Biochemist: The target is a CENP-V/GFA domain-containing protein from Gammaproteobacteria: MANTASCLCGKITFFVQEFMSAVAHCHCTMCRKFHGAAFSTFAEVSLNHITFTRGEALLQSYVADNNSVRKFCKCCGSSLIFESAFNRSDNTIEVALAAFDHIETIKPNAHIYVANKAPWFEITDNIPQFKHFRV

The starting nanobody is: QVQLQESGGGLVQPGGSLRLSCAASGFTFSKRSMYWVRQAPEKGLEWVSTINPKGDETYYKESVKGRFTVSRDNAKNTLYLQMNSLKPEDAAQYYCATRSLDKESLGKLYRGQGTQVTVSS

The two are predicted to dock like this:
Amino acid sequence: MANTASCLCGKITFFVQEFMSAVAHCHCTMCRKFHGAAFSTFAEVSLNHITFTRGEALLQSYVADNNSVRKFCKCCGSSLIFESAFNRSDNTIEVALAAFDHIETIKPNAHIYVANKAPWFEITDNIPQFKHFRV
Amino acid sequence: QVQLQESGGGLVQPGGSLRLSCAASGFTFSKRSMYWVRQAPEKGLEWVSTINPKGDETYYKESVKGRFTVSRDNAKNTLYLQMNSLKPEDAAQYYCATRSLDKESLGKLYRGQGTQVTVSS
């Protein structure tokens, strides 16, 4: 019924009632640097559908030059939330798909910012690729 | 279908001003958030500014705060960007944009053909 998620240390917990359809692998330079990874995987959620159940005050924010905000657990460093200017104006946020304990029905449906793809990583799936924003 | 047409670009000296306009059609303009994005050579596409449907919440990239003002006229289906104190780094192709929030196309960014802003001394 509800999708439950937590940070690595378990001190922050939340659930999502329903995901919107946008689920993306983002290859932008900021995502690669912030996560130490070839890409990030986040799902868009309406603000009405997310509820923090424990430890919300442990979220710490990093604000980038383009006003995007990345929120992570200040205790363990787990990245959980992303907010862009597009999200704020539409009352949505993005949640790290990997933070969910049991989520098998939600699948990524885009690779975005592949213009910044790591040179050591090769995309081998058939998911649509976008040079920058999803269009 | 969404149609967006930008205008008002041109050549200006550093410190100068330009006002960009964007005519919108094919959707209910007053119910959609609108965005300005820009692309300079070798820089990729970057977000510049956002305005909510009512026009009472605006957001700006840090480097343009205080210099750029986004506004909209819902009666005229028109989005504006007032650009003051222009710098060479502001030179780019400027696009107005919107996102579809319907179930089938959520997350897609629609943009026009753009208008060129050139800043040279």
């Amino acid at each position: 019924m509800a999708n439950t998620a937590s940070c690595l240390c378990g001190k922050i917990t939340f659930f999502v009632q329903e995901f919107m359809s946008a689920v993306a692998h983002c290859h932008c330079t900021m995502c690669r640097k912030f996560h130490g990874a070839a890409f990030s995987t986040f799902a868009e959620v309406s603000l009405n559908h997310i509820t923090f159940t424990r430890g919300e005050a442990l979220l710490q924010s990093y604000v980038a030059d383009n006003n995007s905000v990345r929120k992570f657990c200040k205790c363990c460093g787990s990245s959980l939330i992303f907010e862009s200017a597009f999200n704020r104006s539409d009352n949505t946020i993005e949640v790290a798909l990997a933070a969910f304990d049991h989520i098998e029905t939600i699948k990524p449906n885009a690779h975005i910012y592949v213009a910044n793809k790591a040179p050591w990583f090769e995309i081998t799936d058939n998911i649509p690729q976008f040079k920058h924003f999803r269009v | 279908q969404v149609q967006l047409q930008e205008s008002g670009g041109g050549l200006v000296q550093p410190g100068g001003s330009l006002r960009l306009s964007c005519a919108a059609s094919g959707f209910t303009f007053s119910k959609r958030s609108m965005y300005w994005v820009r692309q300079a050579p070798e820089k990729g596409l970057e977000w510049v500014s956002t305005i909510n449907p009512k026009g009472d919440e605006t957001y700006y990239k840090e480097s343009v705060k205080g210099r750029f003002t986004v506004s909209r006229d819902n009666a005229k289906n028109t989005l504006y960007l007032q650009m003051n104190s222009l710098k060479p780094e502001d030179a780019a192709q400027y696009y107005c944009a919107t996102r579809s929030l319907d179930k089938e196309s959520l997350g897609k960014l629609y943009r026009g053909q753009g208008t060129q802003v050139t800043v040279s001394s």

Structural biologist: All structures and binding outcomes here are computed predictions, not measurements.

Biochemist: Numbering sequentially along each chain, what does K108L in the binder's CDR3 do?

Structural biologist: K108 rests against target R134 and V135. The variant is predicted to bind more weakly and is dropped. Leucine touches target F130 and R134 instead; this spot may prefer a flexible, polar side chain.

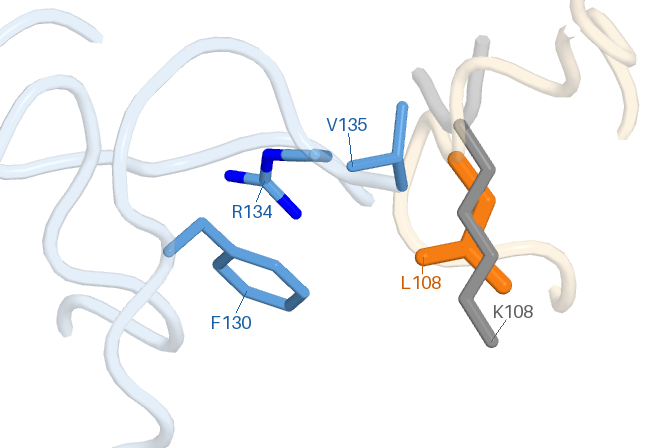
K108L, with the old side chain gray, the new one orange, and target F130, R134 and V135 blue. Dashes in these pictures mark polar contacts in a single prediction; the description keeps to bonds found in a majority of the models.

Biochemist: And L109I, next door?

Structural biologist: L109 lies against target F86 and F133, with a backbone-to-backbone hydrogen bond to R134. Predicted binding is tighter, so this becomes the working design. Isoleucine keeps those contacts, which leaves the gain unexplained locally, though a new salt bridge from binder K103 to target E18 may contribute.

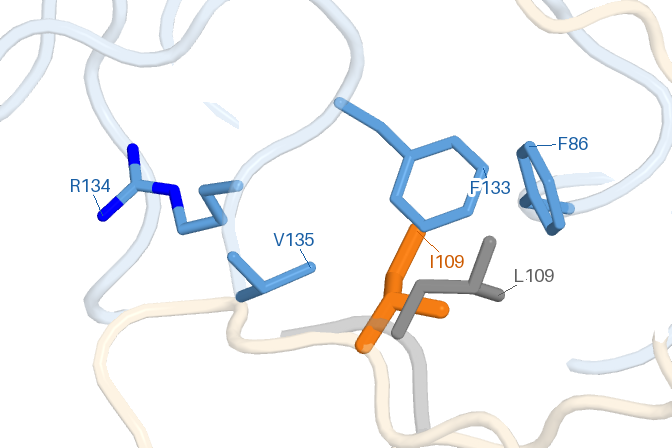
L109I beside target F86, F133 and R134.

Biochemist: What about K103S/L106I/K108D, all in CDR3?

Structural biologist: K103 pairs with target E18, the backbones of K103 and L106 hydrogen-bond to target S21, L106 also bonds to target R134, and K108 touches target V135. The variant is predicted to bind far more weakly and is discarded. It cannot be placed reliably. Losing two lysines and putting an acid near the target's C-terminus might hurt, but no edit is isolated.

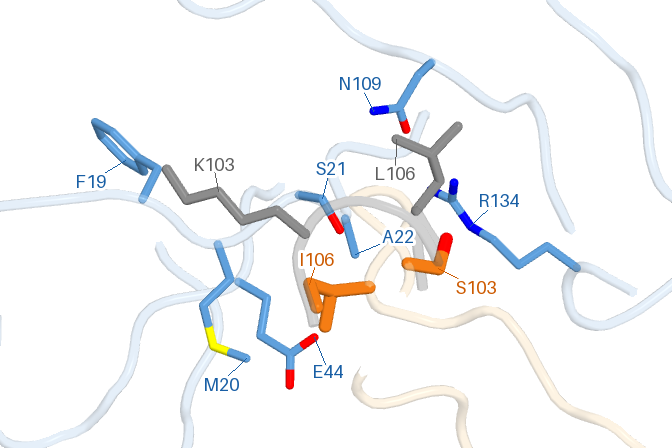
L106I and K103S overlaid on the earlier pose, near target S21, A22 and R134.

Biochemist: How does S33G/Y35S in CDR1 fare?

Structural biologist: S33 hydrogen-bonds to target S89 and D90; Y35 bonds to D90 and touches target F86. The pair is predicted to bind more tightly and is carried forward. G33 only grazes its former partners, while S35 still meets F86. Binder T50 and Y59 now reach target A85, and binder N52 reaches S89, suggesting that less bulk lets CDR2 settle closer.

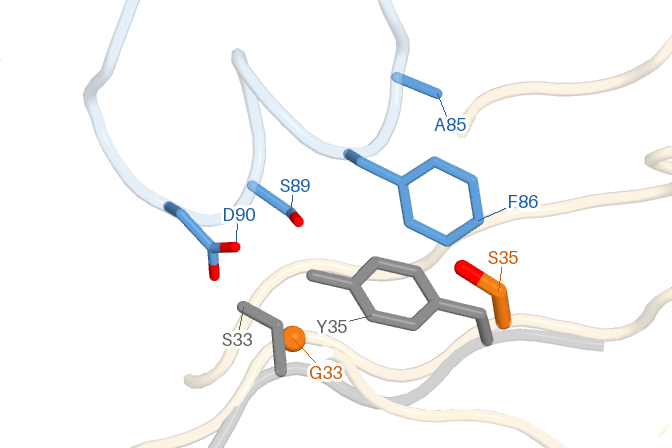
S33G/Y35S facing target A85, F86, S89 and D90.

Biochemist: And L106A in CDR3?

Structural biologist: L106 now leans on target M20 and A22. Predicted binding is essentially unchanged, so leucine stays. Alanine merely brushes target S21, A22 and R134, implying that the larger side chain adds little.

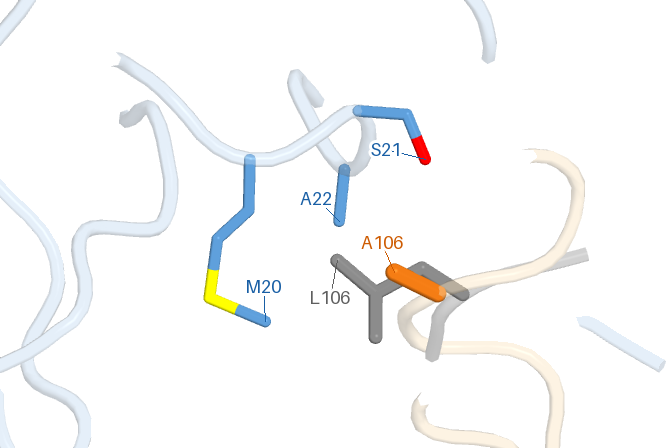
L106A near target M20, S21 and A22.

Biochemist: What happens with G33R/Y59T/I109D, one edit per CDR?

Structural biologist: G33 skims target S89 and D90, Y59 contacts target A85 and R88, and I109 sits against target F86 and F133. Modelled binding is far weaker, with no dependable pose, and the edits are dropped. A charge against two phenylalanines is probably costly, though crowding at binder position 33 or lost packing at 59 could also matter.

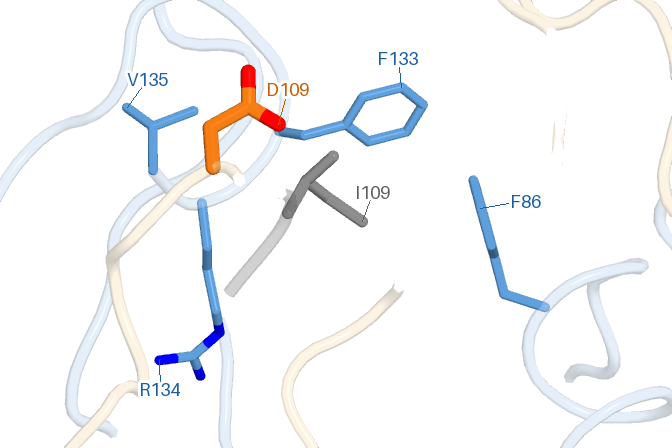
I109D overlaid on the earlier pose, by target F86, F133 and R134.

Biochemist: What about R99K in CDR3?

Structural biologist: R99 forms salt bridges with target E44 and D90 and lies against F86. The variant is predicted to bind more weakly, so arginine stays. Lysine keeps only the E44 bridge, probably because its single amine cannot span both acids as arginine's broad guanidinium does.

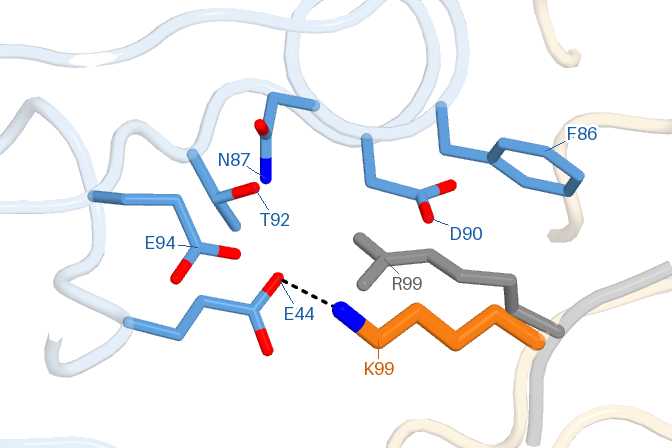
R99K among target E44, F86 and D90.

Biochemist: And R99Y/L106V?

Structural biologist: R99 bridges those acids, and L106 contacts target M20 and A22. Predicted binding weakens greatly, and neither edit is kept. No trustworthy pose emerges. Tyrosine's inability to form salt bridges is the likely cause, although valine's share is unknown.

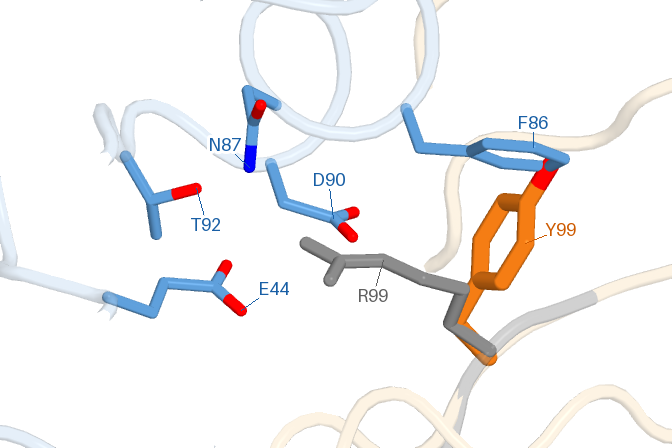
R99Y overlaid on the earlier pose, among target E44, F86 and D90.

Biochemist: How about T50M/I109M?

Structural biologist: T50, in CDR2, touches target A85, and I109 meets target F86 and F133. This variant is predicted to bind far more weakly and is set aside. Its placement is uncertain. Longer side chains may crowd the interface, but either edit could be responsible.

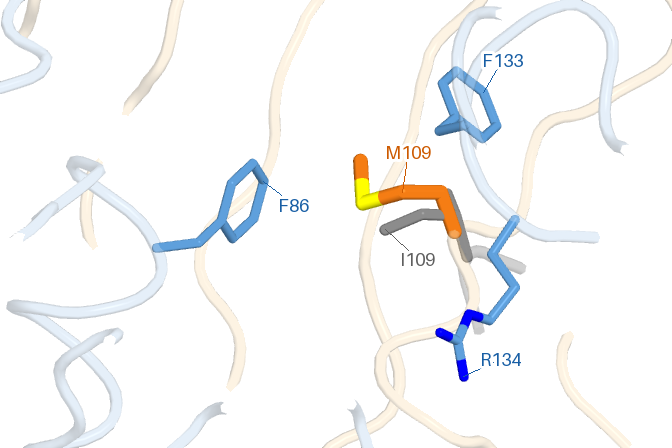
I109M with target F86, F133 and R134.

Biochemist: What does D102T/L106A/I109L do to CDR3?

Structural biologist: D102 has no consistent partner, L106 touches target M20 and A22, and I109 meets the two target phenylalanines. The combination is predicted to bind more tightly and becomes the working design. T102 grazes target S21, A106 nestles against target S21 and R134 with a backbone hydrogen bond to the latter, and L109 keeps isoleucine's contacts. The loop may sit better, but this variant cannot apportion credit.

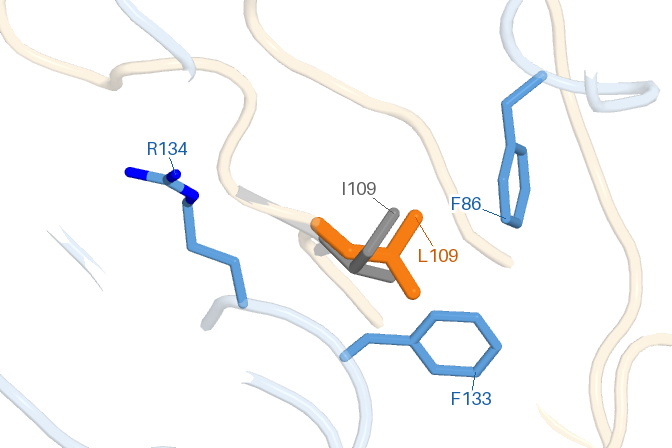
I109L against target F86, F133 and R134.

Biochemist: And R99W?

Structural biologist: R99 still links target E44 and D90 beside F86. Expected binding is much weaker, so arginine remains. The complex has no reliable arrangement; a bulky, neutral ring presumably cannot satisfy the two acids.

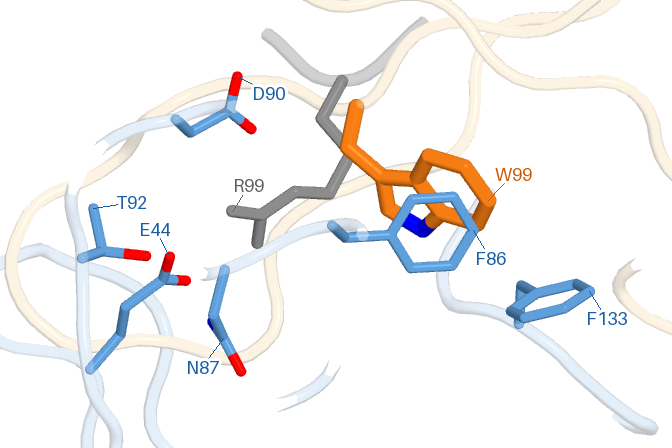
R99W overlaid on the earlier pose, near target E44, F86 and D90.

Biochemist: What does L109I do in this background?

Structural biologist: L109 contacts target F86 and F133 and bonds to R134's backbone. This time the variant is predicted to bind more weakly, and leucine stays. Isoleucine has the same partners, so contacts don't explain the reversal. The preferred shape apparently depends on the surrounding residues.

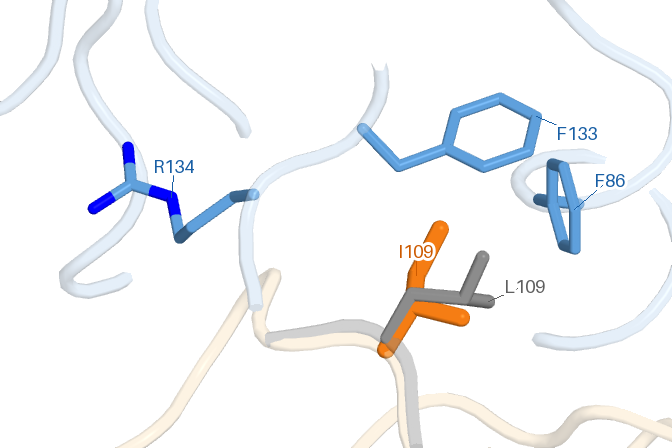
L109I next to target F86, F133 and R134.

Biochemist: And K103T?

Structural biologist: K103 now just hydrogen-bonds to target S21 through its backbone. Binding is predicted to be far weaker, so lysine is retained. Threonine keeps that bond, but binder L101 loses its packing with target M20, as does binder L45 with target H132. A beta-branched residue may shift the loop, or the lost charge may matter.

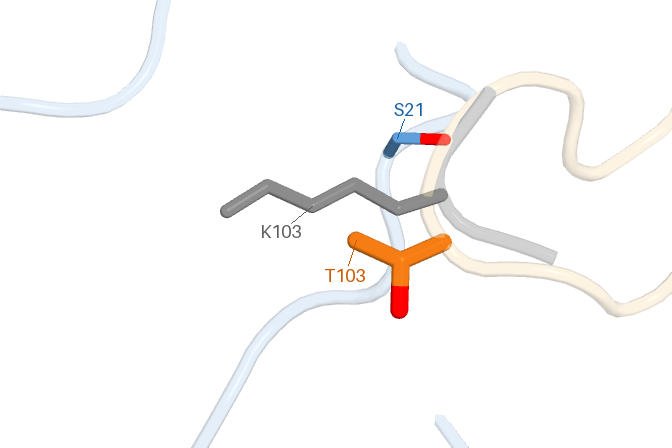
K103T beside target S21.

Biochemist: How does N52T/Y59N/A106L fare?

Structural biologist: In CDR2, N52 touches target S89, and Y59 meets target A85 and R88; A106 lies against target S21 and R134. The variant is predicted to bind far more weakly and is dropped. T52 and N59 hardly reach the target, and L106 keeps only the backbone bond to R134. Framework contacts also loosen. Lost CDR2 packing is a plausible cause, though not isolated.

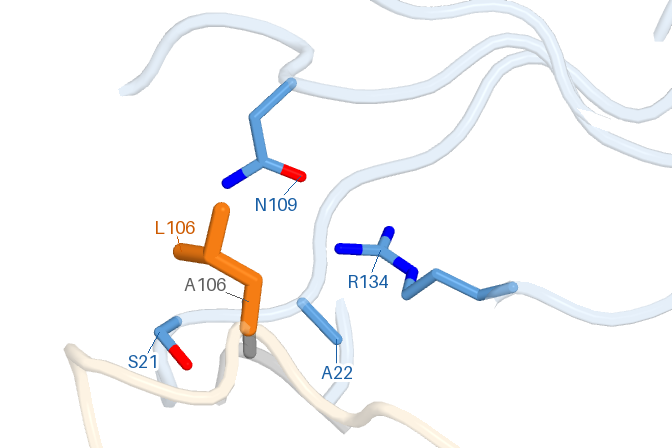
A106L near target S21, A22, N109 and R134.

Biochemist: What about K108Y/L109M?

Structural biologist: K108 lies along target R134 and V135, and L109 against target F86 and F133. Modelled binding is weaker, so the working design stands. Both new residues keep those contacts, and tyrosine adds target F130, but binder A106 loses its bond to R134 and its packing with target S21. The edits may displace that part of the loop.

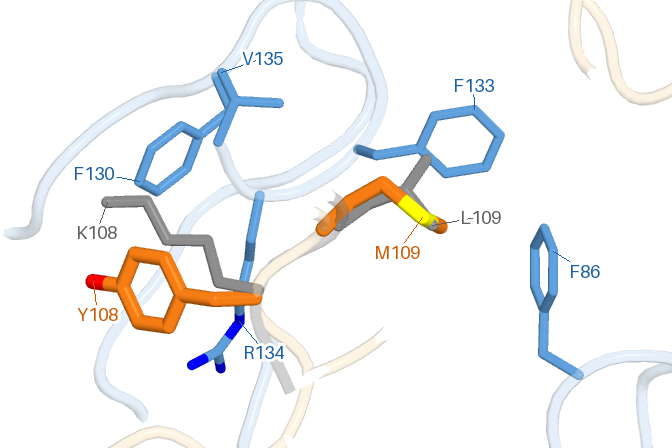
K108Y/L109M with target F86, F130, F133, R134 and V135.

Biochemist: And G33S/S35Y/A106L?

Structural biologist: G33 skims target S89 and D90, S35 touches target F86, and A106 meets target S21 and R134. This variant is predicted to bind far more weakly and is not kept. S33 and Y35 regain hydrogen bonds to S89 and D90, and L106 keeps alanine's contacts, yet binder V37 parts from target F133 and binder N52 from S89. The added bulk seems to cost more in fit than the bonds repay.

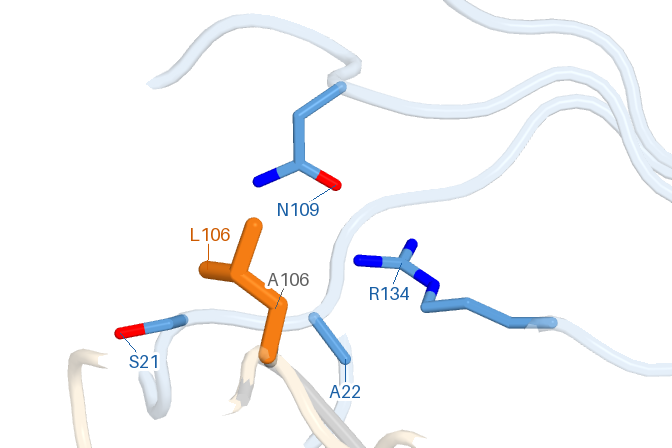
A106L alongside target S21, A22, N109 and R134.

Biochemist: Which design comes out best overall?

Structural biologist: The one carrying S33G/Y35S/D102T/L106A, which has a confidently modelled interface and is predicted to bind far more tightly than the start: QVQLQESGGGLVQPGGSLRLSCAASGFTFSKRGMSWVRQAPEKGLEWVSTINPKGDETYYKESVKGRFTVSRDNAKNTLYLQMNSLKPEDAAQYYCATRSLTKESAGKLYRGQGTQVTVSS

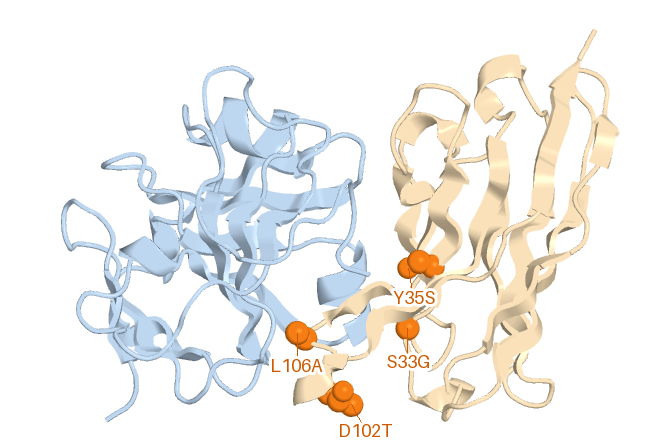
The final complex, with the target pale blue, the binder pale orange, and side chains that differ from the start as orange spheres.

Biochemist: So what does this target want from a binder?

Structural biologist: The predictions favor arginine at binder position 99, bridging target E44 and D90, and a branched hydrophobic residue at 109 against target F86 and F133, with leucine preferred in the final setting. They favor small residues at 33 and 35 together, and lysines at 103 and 108, while alanine suffices at 106. Binder T50, N52 and Y59 cover target A85, R88 and S89, although they are only edited in combinations. Framework V37, L45 and W47 supply further packing, but are never varied.

The predictions argue against replacing R99, and against combinations that enlarge positions 33 and 35, shorten Y59, or put an acid or methionine at 109. Close overall fit appears to count for more than extra hydrogen bonds.